# A nanobody against phosphocarrier protein HPr

The target was phosphocarrier protein HPr from Halobacteroidaceae.

Target sequence: MVTKEVKIKNQTGLHARPAALLVDVANKFESELKIIHGNKEANVKSIISLISLAIGCDDAVIIQGDGVDEEEAVAEIATIIKGKFNE

Starting nanobody, numbered sequentially: DVQLVESGGGSVQAGGSLRLSCAASGRTSSIDNYAWFRQAPGKEREFVVAIDNSGVVLSYADSVKGRFTISVDNAKDTVYLQMNSLKPEDTAVYYCAAEGFLSRRGRYEQYWGLGTQVTVSS

In silico complex, binder last:
């Protein structure tokens, strides 16, 4: 299991378009993937759960991966977030 | 597969109420979450509210808190959205969504309805 803390920097936060991108990326990996914000968490492969977190600009989140490809998965998710969801 | 059919949309004056229904059919036992989304003309589809299959509300969008209430009736596989104190900015096509984890495929499957129009006149 690996974790990485990242900050959301795109202006609109984790709404429908960025959430769909994260789901598409997460689905490439076999690991279980979670995004954690405070006392709430969501499976990164679930678009409804991701959007339900209501993560906004400047919110810090923890990306957690657990599985055979956990390091690659967490790194790629973190990269997409740091790249502002290619916006 | 899961199929979702929305109903209950229509036209109402500002301050009024509407109740939307979303009937699920097919492999409904696999559904983990339900949600309502909406899309106004010329805008992106936006999240309204989500609920899990046990009836626990996951989140309301800030713009609808205190005015909208989601509920689920698992005996009928139907999700409801009670919309009170409606405003012109609530005018949109409202879409029901569902998703469930398919362990054989290692991913969530998302299902969408065709939508129901809600029009709020000032």
């Amino acid at each position: 299991m690996v974790t990485k803390e990242v900050k959301i920097k795109n202006q609109t936060g984790l709404h429908a378009r960025p959430a769909a991108l994260l789901v598409d990326v997460a689905n490439k990996f076999e690991s279980e993937l979670k995004i954690i914000h405070g006392n709430k968490e969501a499976n990164v492969k679930s678009i409804i759960s991701l959007i339900s977190l209501a993560i906004g600009c400047d919110d810090a989140v923890i990306i957690q991966g657990d599985g055979v490809d956990e390091e690659e998965a967490v790194a790629e998710i973190a990269t997409i977030i740091k790249g502002k969801f290619n916006e | 597969d899961v199929q979702l059919v929305e109903s209950g949309g229509g036209s109402v004056q500002a301050g009024g109420s509407l109740r939307l229904s979303c009937a699920a059919s097919g492999r409904t036992s696999s559904i983990d979450n339900y949600a309502w989304f909406r899309q106004a003309p010329g805008k992106e589809r936006e999240f309204v509210v989500a609920i899990d299959n046990s009836g626990v509300v996951l989140s309301y969008a800030d713009s609808v808190k205190g005015r909208f209430t989601i509920s689920v009736d698992n005996a009928k596989d139907t999700v409801y959205l009670q919309m009170n104190s409606l405003k012109p900015e609530d005018t949109a096509v409202y879409y029901c969504a569902a998703e469930g984890f398919l362990s054989r495929r290692g991913r969530y499957e998302q299902y969408w309805g065709l939508g129901t129009q809600v029009t709020v006149s000032s």

All structures and binding effects described here were computed rather than measured.

## CDR3 and the target loop around S46

With G100S in the binder's CDR3, predicted affinity stayed about level with that of the starting design, the initial reference. Neither glycine nor serine held a steady contact with the target. Binder E99 gained a hydrogen bond to the backbone of target I48, without evident benefit, and the substitution was not kept.

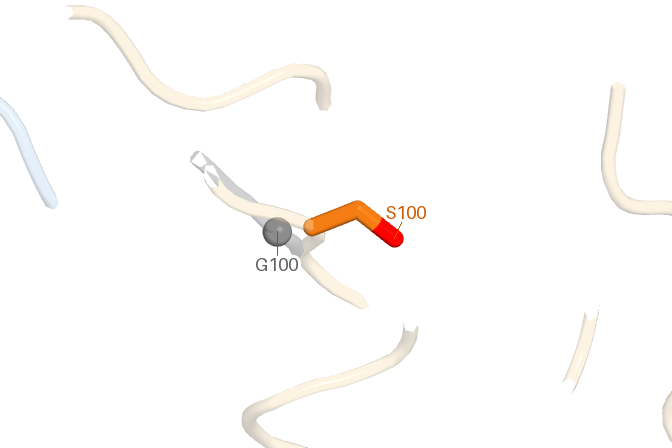
G100S, with no target residue near enough to draw; close-ups show old side chains in gray, new ones in orange and target residues in blue. Here and below, any dashes link polar atoms that lie close in one sampled model; only those that persist from model to model count as bonds in the text.

Y108T, also in CDR3, appeared to hurt modelled binding. Tyrosine had rested against target N43 and S46. Threonine kept the S46 contact and hydrogen-bonded to the backbone of target K45, while the backbone of binder G106 bonded to N43. These polar gains apparently did not make up for the broad surface of the ring, and Y108 stayed.

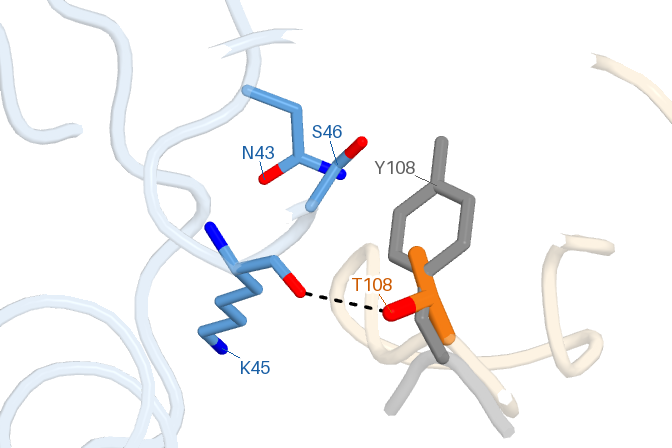
Y108T with target N43, K45 and S46.

## CDR1 and CDR2 opposite target I48

The A50D variant, altered in CDR2, was predicted to engage the target far less strongly than the reference. Alanine had only grazed target I48 and S52, and with aspartate no reliable complex emerged. A carboxylate beside a hydrocarbon side chain would probably lose water without finding a compensating partner. The variant was discarded.

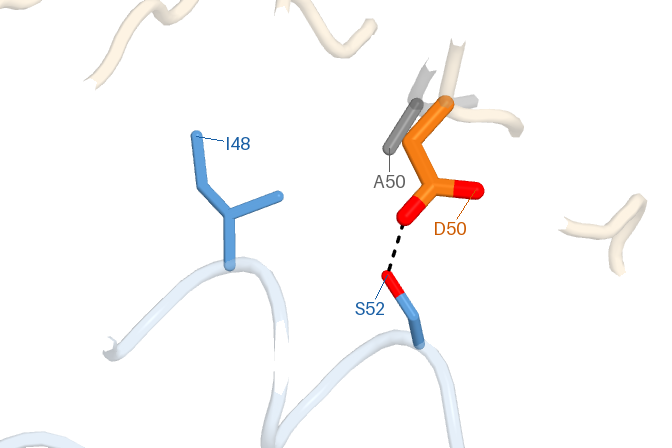
A50D with target I48 and S52.

In CDR1, N33W was predicted to weaken binding. Asparagine had lain against target I48, whereas the tryptophan variant could not be placed with confidence. The large indole may have fitted poorly, although there were no dependable contacts to show this. N33 was retained.

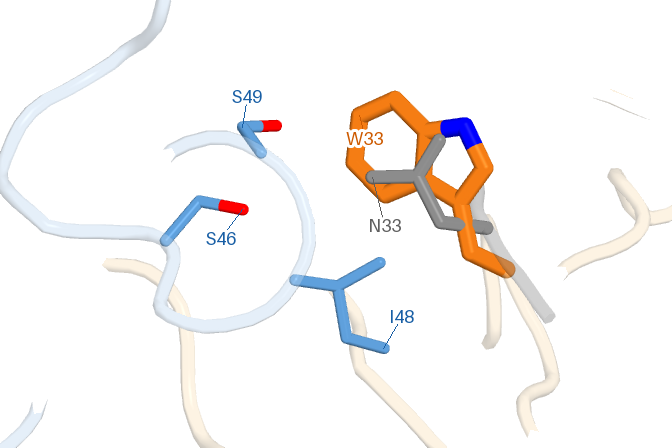
N33W with target S46, I48 and S49.

For D32R and N33Y in CDR1, combined with Q110K in CDR3, computed affinity was essentially flat. Position 32 made no steady contact either way, and lysine met target I47 as glutamine had. Tyrosine extended the reach of position 33 from target I48 to S46 and S49, so a ring could be accommodated there.

Elsewhere, binder L58 settled against target S52 and E99 bonded to the I48 backbone, but binder E44 lost its salt bridge to target R17. Gains and losses may have cancelled, and the reference stood.

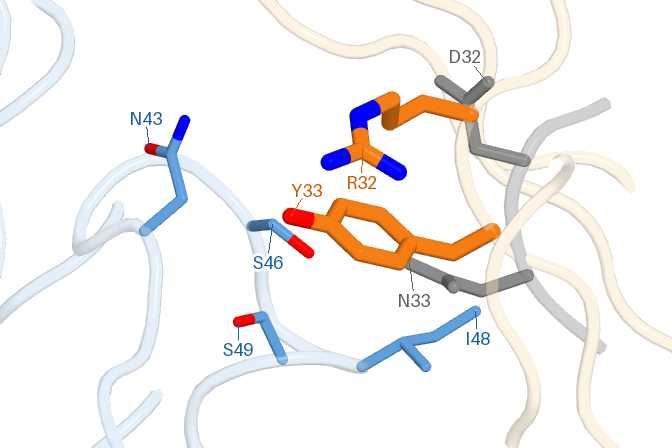
N33Y and D32R with target N43, S46, I48 and S49.

A35E in CDR1 looked very damaging to predicted binding. The alanine methyl had sat against target I48, and glutamate left the complex without a credible arrangement. Both added length and charge were plausible liabilities at this close, nonpolar contact, and the substitution was dropped.

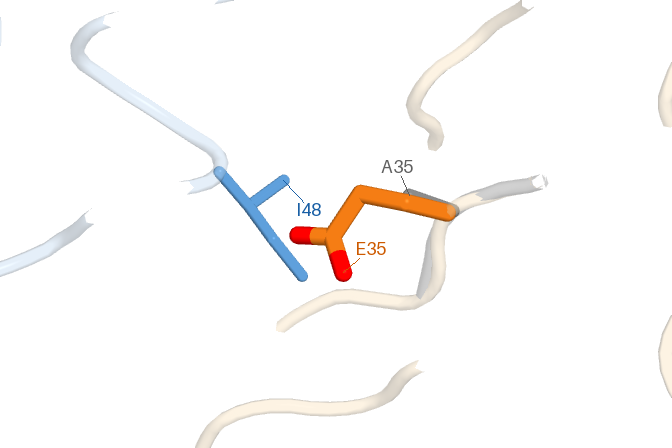
A35E with target I48, the variant laid onto the earlier design's pose.

The CDR2 variant L58T bound less strongly than the reference in the model. Leucine had brushed target I48 and S52, while the shorter, more polar threonine made no lasting contact. Binder E99 again gained its bond to the I48 backbone. So light a contact hardly explained the decline, but L58 remained.

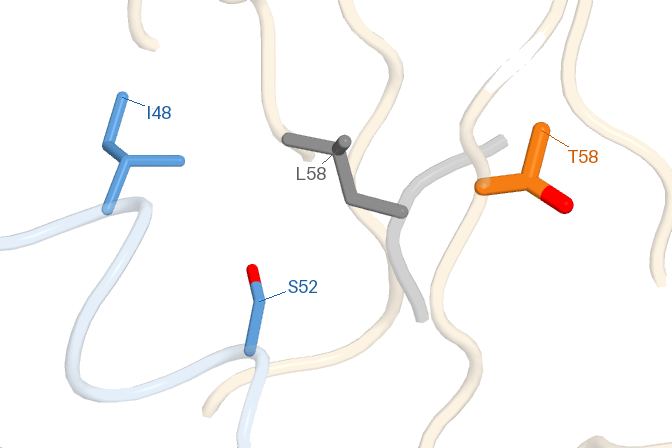
L58T with target I48 and S52.

## CDR3 along target N27 to I48

Q110L was predicted to strengthen binding. Glutamine had touched target I47, and leucine lay against both I47 and I48, although binder Y108 lost contact with target N43. A branched hydrocarbon suits these adjacent isoleucines, and shielding them from water was the likely benefit. This variant became the reference.

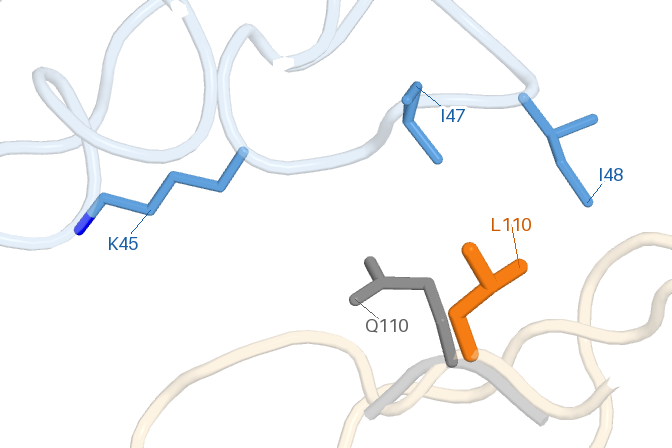
Q110L with target K45, I47 and I48.

With G100S, L102S and G106N together in CDR3, predicted affinity rose above that of the new reference. None of the old residues had held a steady target contact, and neither serine made one. N106, however, hydrogen-bonded to the backbone of target E30 and, through its own backbone, to target K45. Binder R107 gained a bond to the backbone of target N27, while L110 lost touch with I48.

An asparagine amide can both donate and accept hydrogen bonds, which suits exposed loops. N106 was thus a plausible contributor, but it was never tested alone. All three substitutions were carried forward.

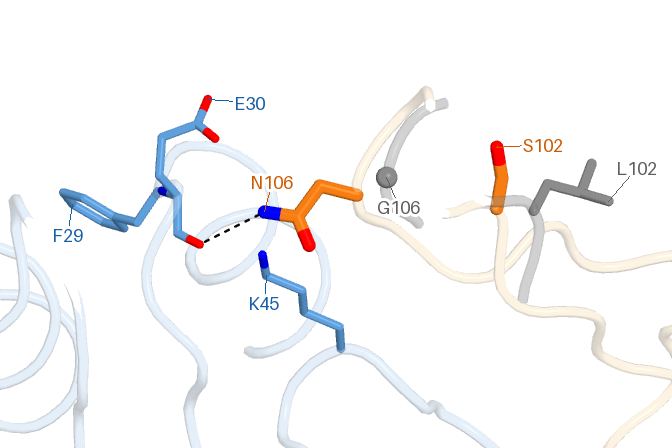
G106N and L102S with target F29, E30 and K45.

E99L in CDR3 seemed to harm modelled binding severely. In the reference, glutamate lay against target S46 and I48 and hydrogen-bonded to S46 and the backbone of I47 and I48. The leucine variant had no trustworthy binding mode. Backbone NH groups at the start of a helix, where these isoleucines sat, are good partners for a carboxylate, and leucine could not satisfy them. E99 was kept.

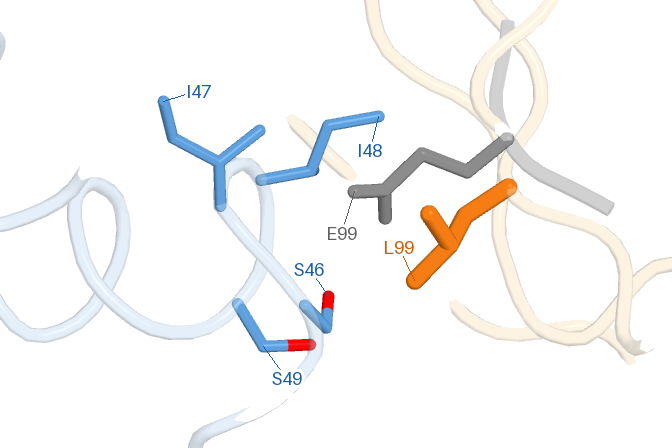
E99L with target S46, I47, I48 and S49.

The variant combining L58Y and S59G in CDR2 with E99F was predicted to bind far less strongly than the reference. It gave no convincing complex. Glycine removed the serine side chain at a contact with target S52, tyrosine enlarged a residue that had skimmed I48 and S52, and phenylalanine could not reproduce the hydrogen bonds of E99. Losing glutamate may have sufficed, but the effects could not be separated, and the set was rejected.

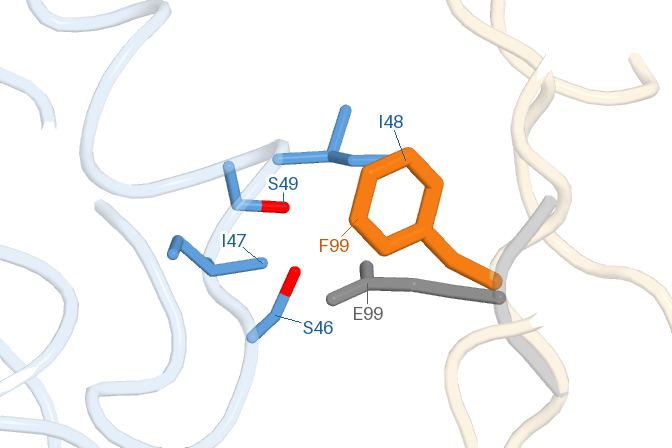
E99F with target S46, I47, I48 and S49, the variant laid onto the earlier design's pose.

## CDR1, CDR2 and CDR3 around the I47–S52 helix

A35I in CDR1 was predicted to weaken binding greatly. Alanine had met target I48, but the variant adopted a different pose in which isoleucine only just reached target A16 and I51. Since an uncharged replacement also fared badly, limited space seemed the likeliest constraint. A35 stayed.

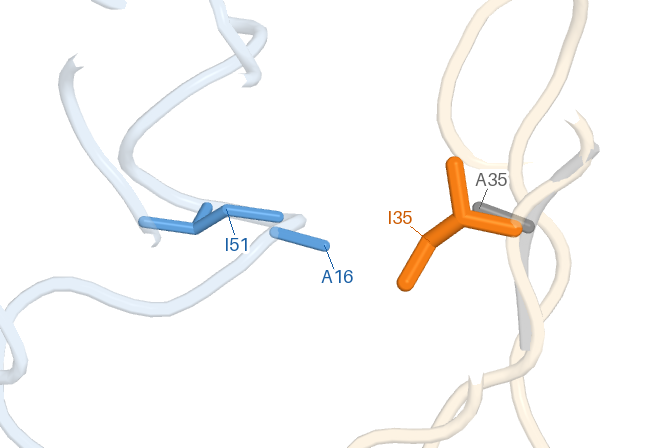
A35I with target A16 and I51, the old binder laid onto the new pose.

With E99M in CDR3, computed affinity fell steeply. No dependable pose was found. Methionine resembles glutamate in length and flexibility but is a poor hydrogen-bond acceptor, which suggested that target S46 and the I47–I48 backbone needed polar partners as well as a good fit. The reference was unchanged.

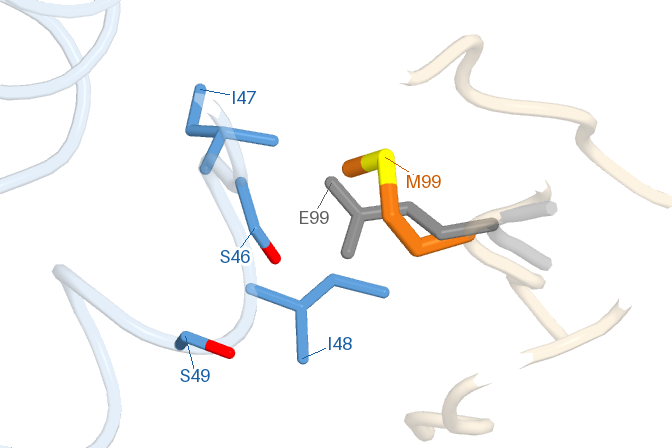
E99M with target S46, I47, I48 and S49.

E109T in CDR3 appeared to help predicted binding. Neither residue touched the target steadily, but the neighbouring binder L110 regained its contact with target I48. Threonine may have adjusted the loop's conformation, although the contacts did not establish a cause. The variant became the reference.

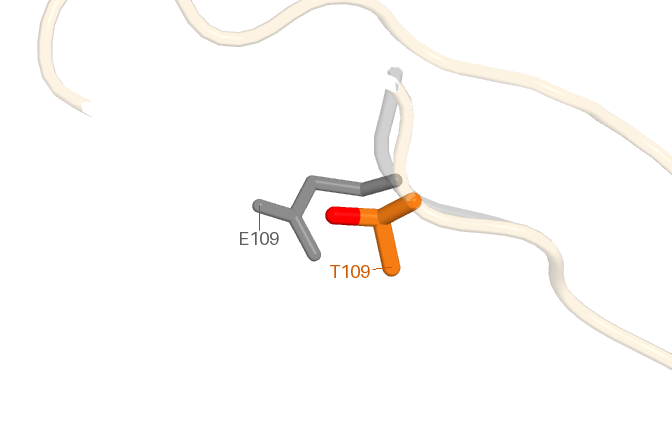
E109T, with no target residue near enough to draw.

The CDR1 variant A35L engaged the target far less strongly than the reference in the model. The pose shifted, and leucine lay against target A16, whereas alanine had met I48. As with glutamate and isoleucine, a larger side chain seemed incompatible with the original fit, and alanine was retained.

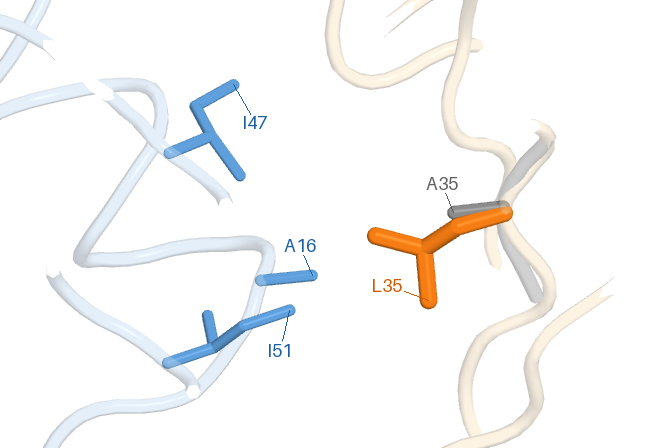
A35L with target A16, I47 and I51, the old binder laid onto the new pose.

N33H, A50S and R107T, spread over the three CDRs, were together predicted to leave binding about unchanged. Histidine preserved the contact with target I48 and added hydrogen bonds to S46 and S49. Serine bonded to target S52, which alanine had only grazed. Threonine bonded to target N27 but lacked arginine's packing against that residue and its bond to the backbone. The extra polar contacts brought no net gain, and the set was not adopted.

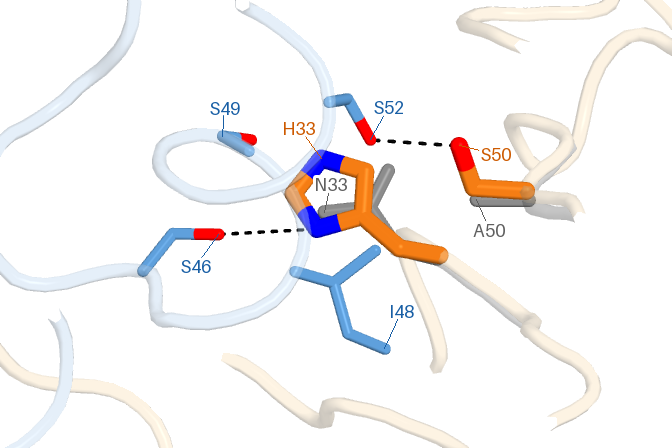
N33H and A50S with target S46, I48, S49 and S52.

## The whole interface

The best design carried G100S, L102S, G106N, E109T and Q110L. Its modelled interface was confident, and it was predicted to bind far better than the starting nanobody.

Final sequence: DVQLVESGGGSVQAGGSLRLSCAASGRTSSIDNYAWFRQAPGKEREFVVAIDNSGVVLSYADSVKGRFTISVDNAKDTVYLQMNSLKPEDTAVYYCAAESFSSRRNRYTLYWGLGTQVTVSS

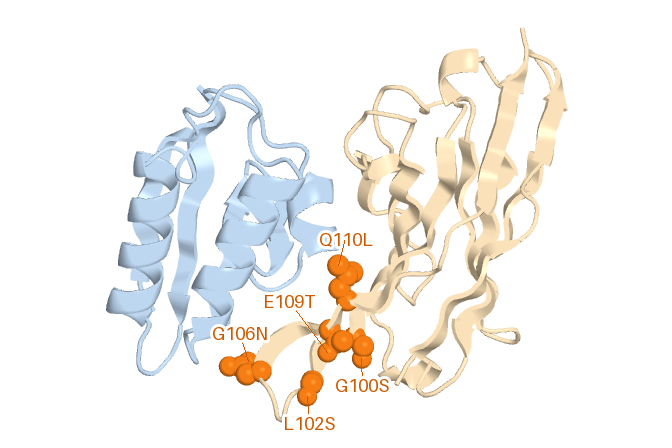
The final complex, with the target in pale blue, the binder in pale orange and side chains that differ from the start as orange spheres.

The predictions favored a binder that covered the target's helical isoleucines: N33 and a small A35 against I48, L110 across I47 and I48, and framework F37 and F47 against I51. Beside this nonpolar patch, they favored the carboxylate of binder E99, bonded to target S46 and the I47–I48 backbone.

Around that centre, the preferred design placed the ring of Y108 against target K45 and S46, and used polar residues for hydrogen bonds: N106 to target E30 and K45, R107 to N27, and S59 to S52. It also favored threonine over glutamate at binder position 109 and leucine over threonine at 58, for less evident reasons.

The predictions argued most strongly against enlarging binder A35, putting aspartate at 50 or replacing E99 with a hydrophobic residue, and less strongly against tryptophan at 33 or threonine at 108. Added hydrogen bonds alone were no assurance of better predicted binding.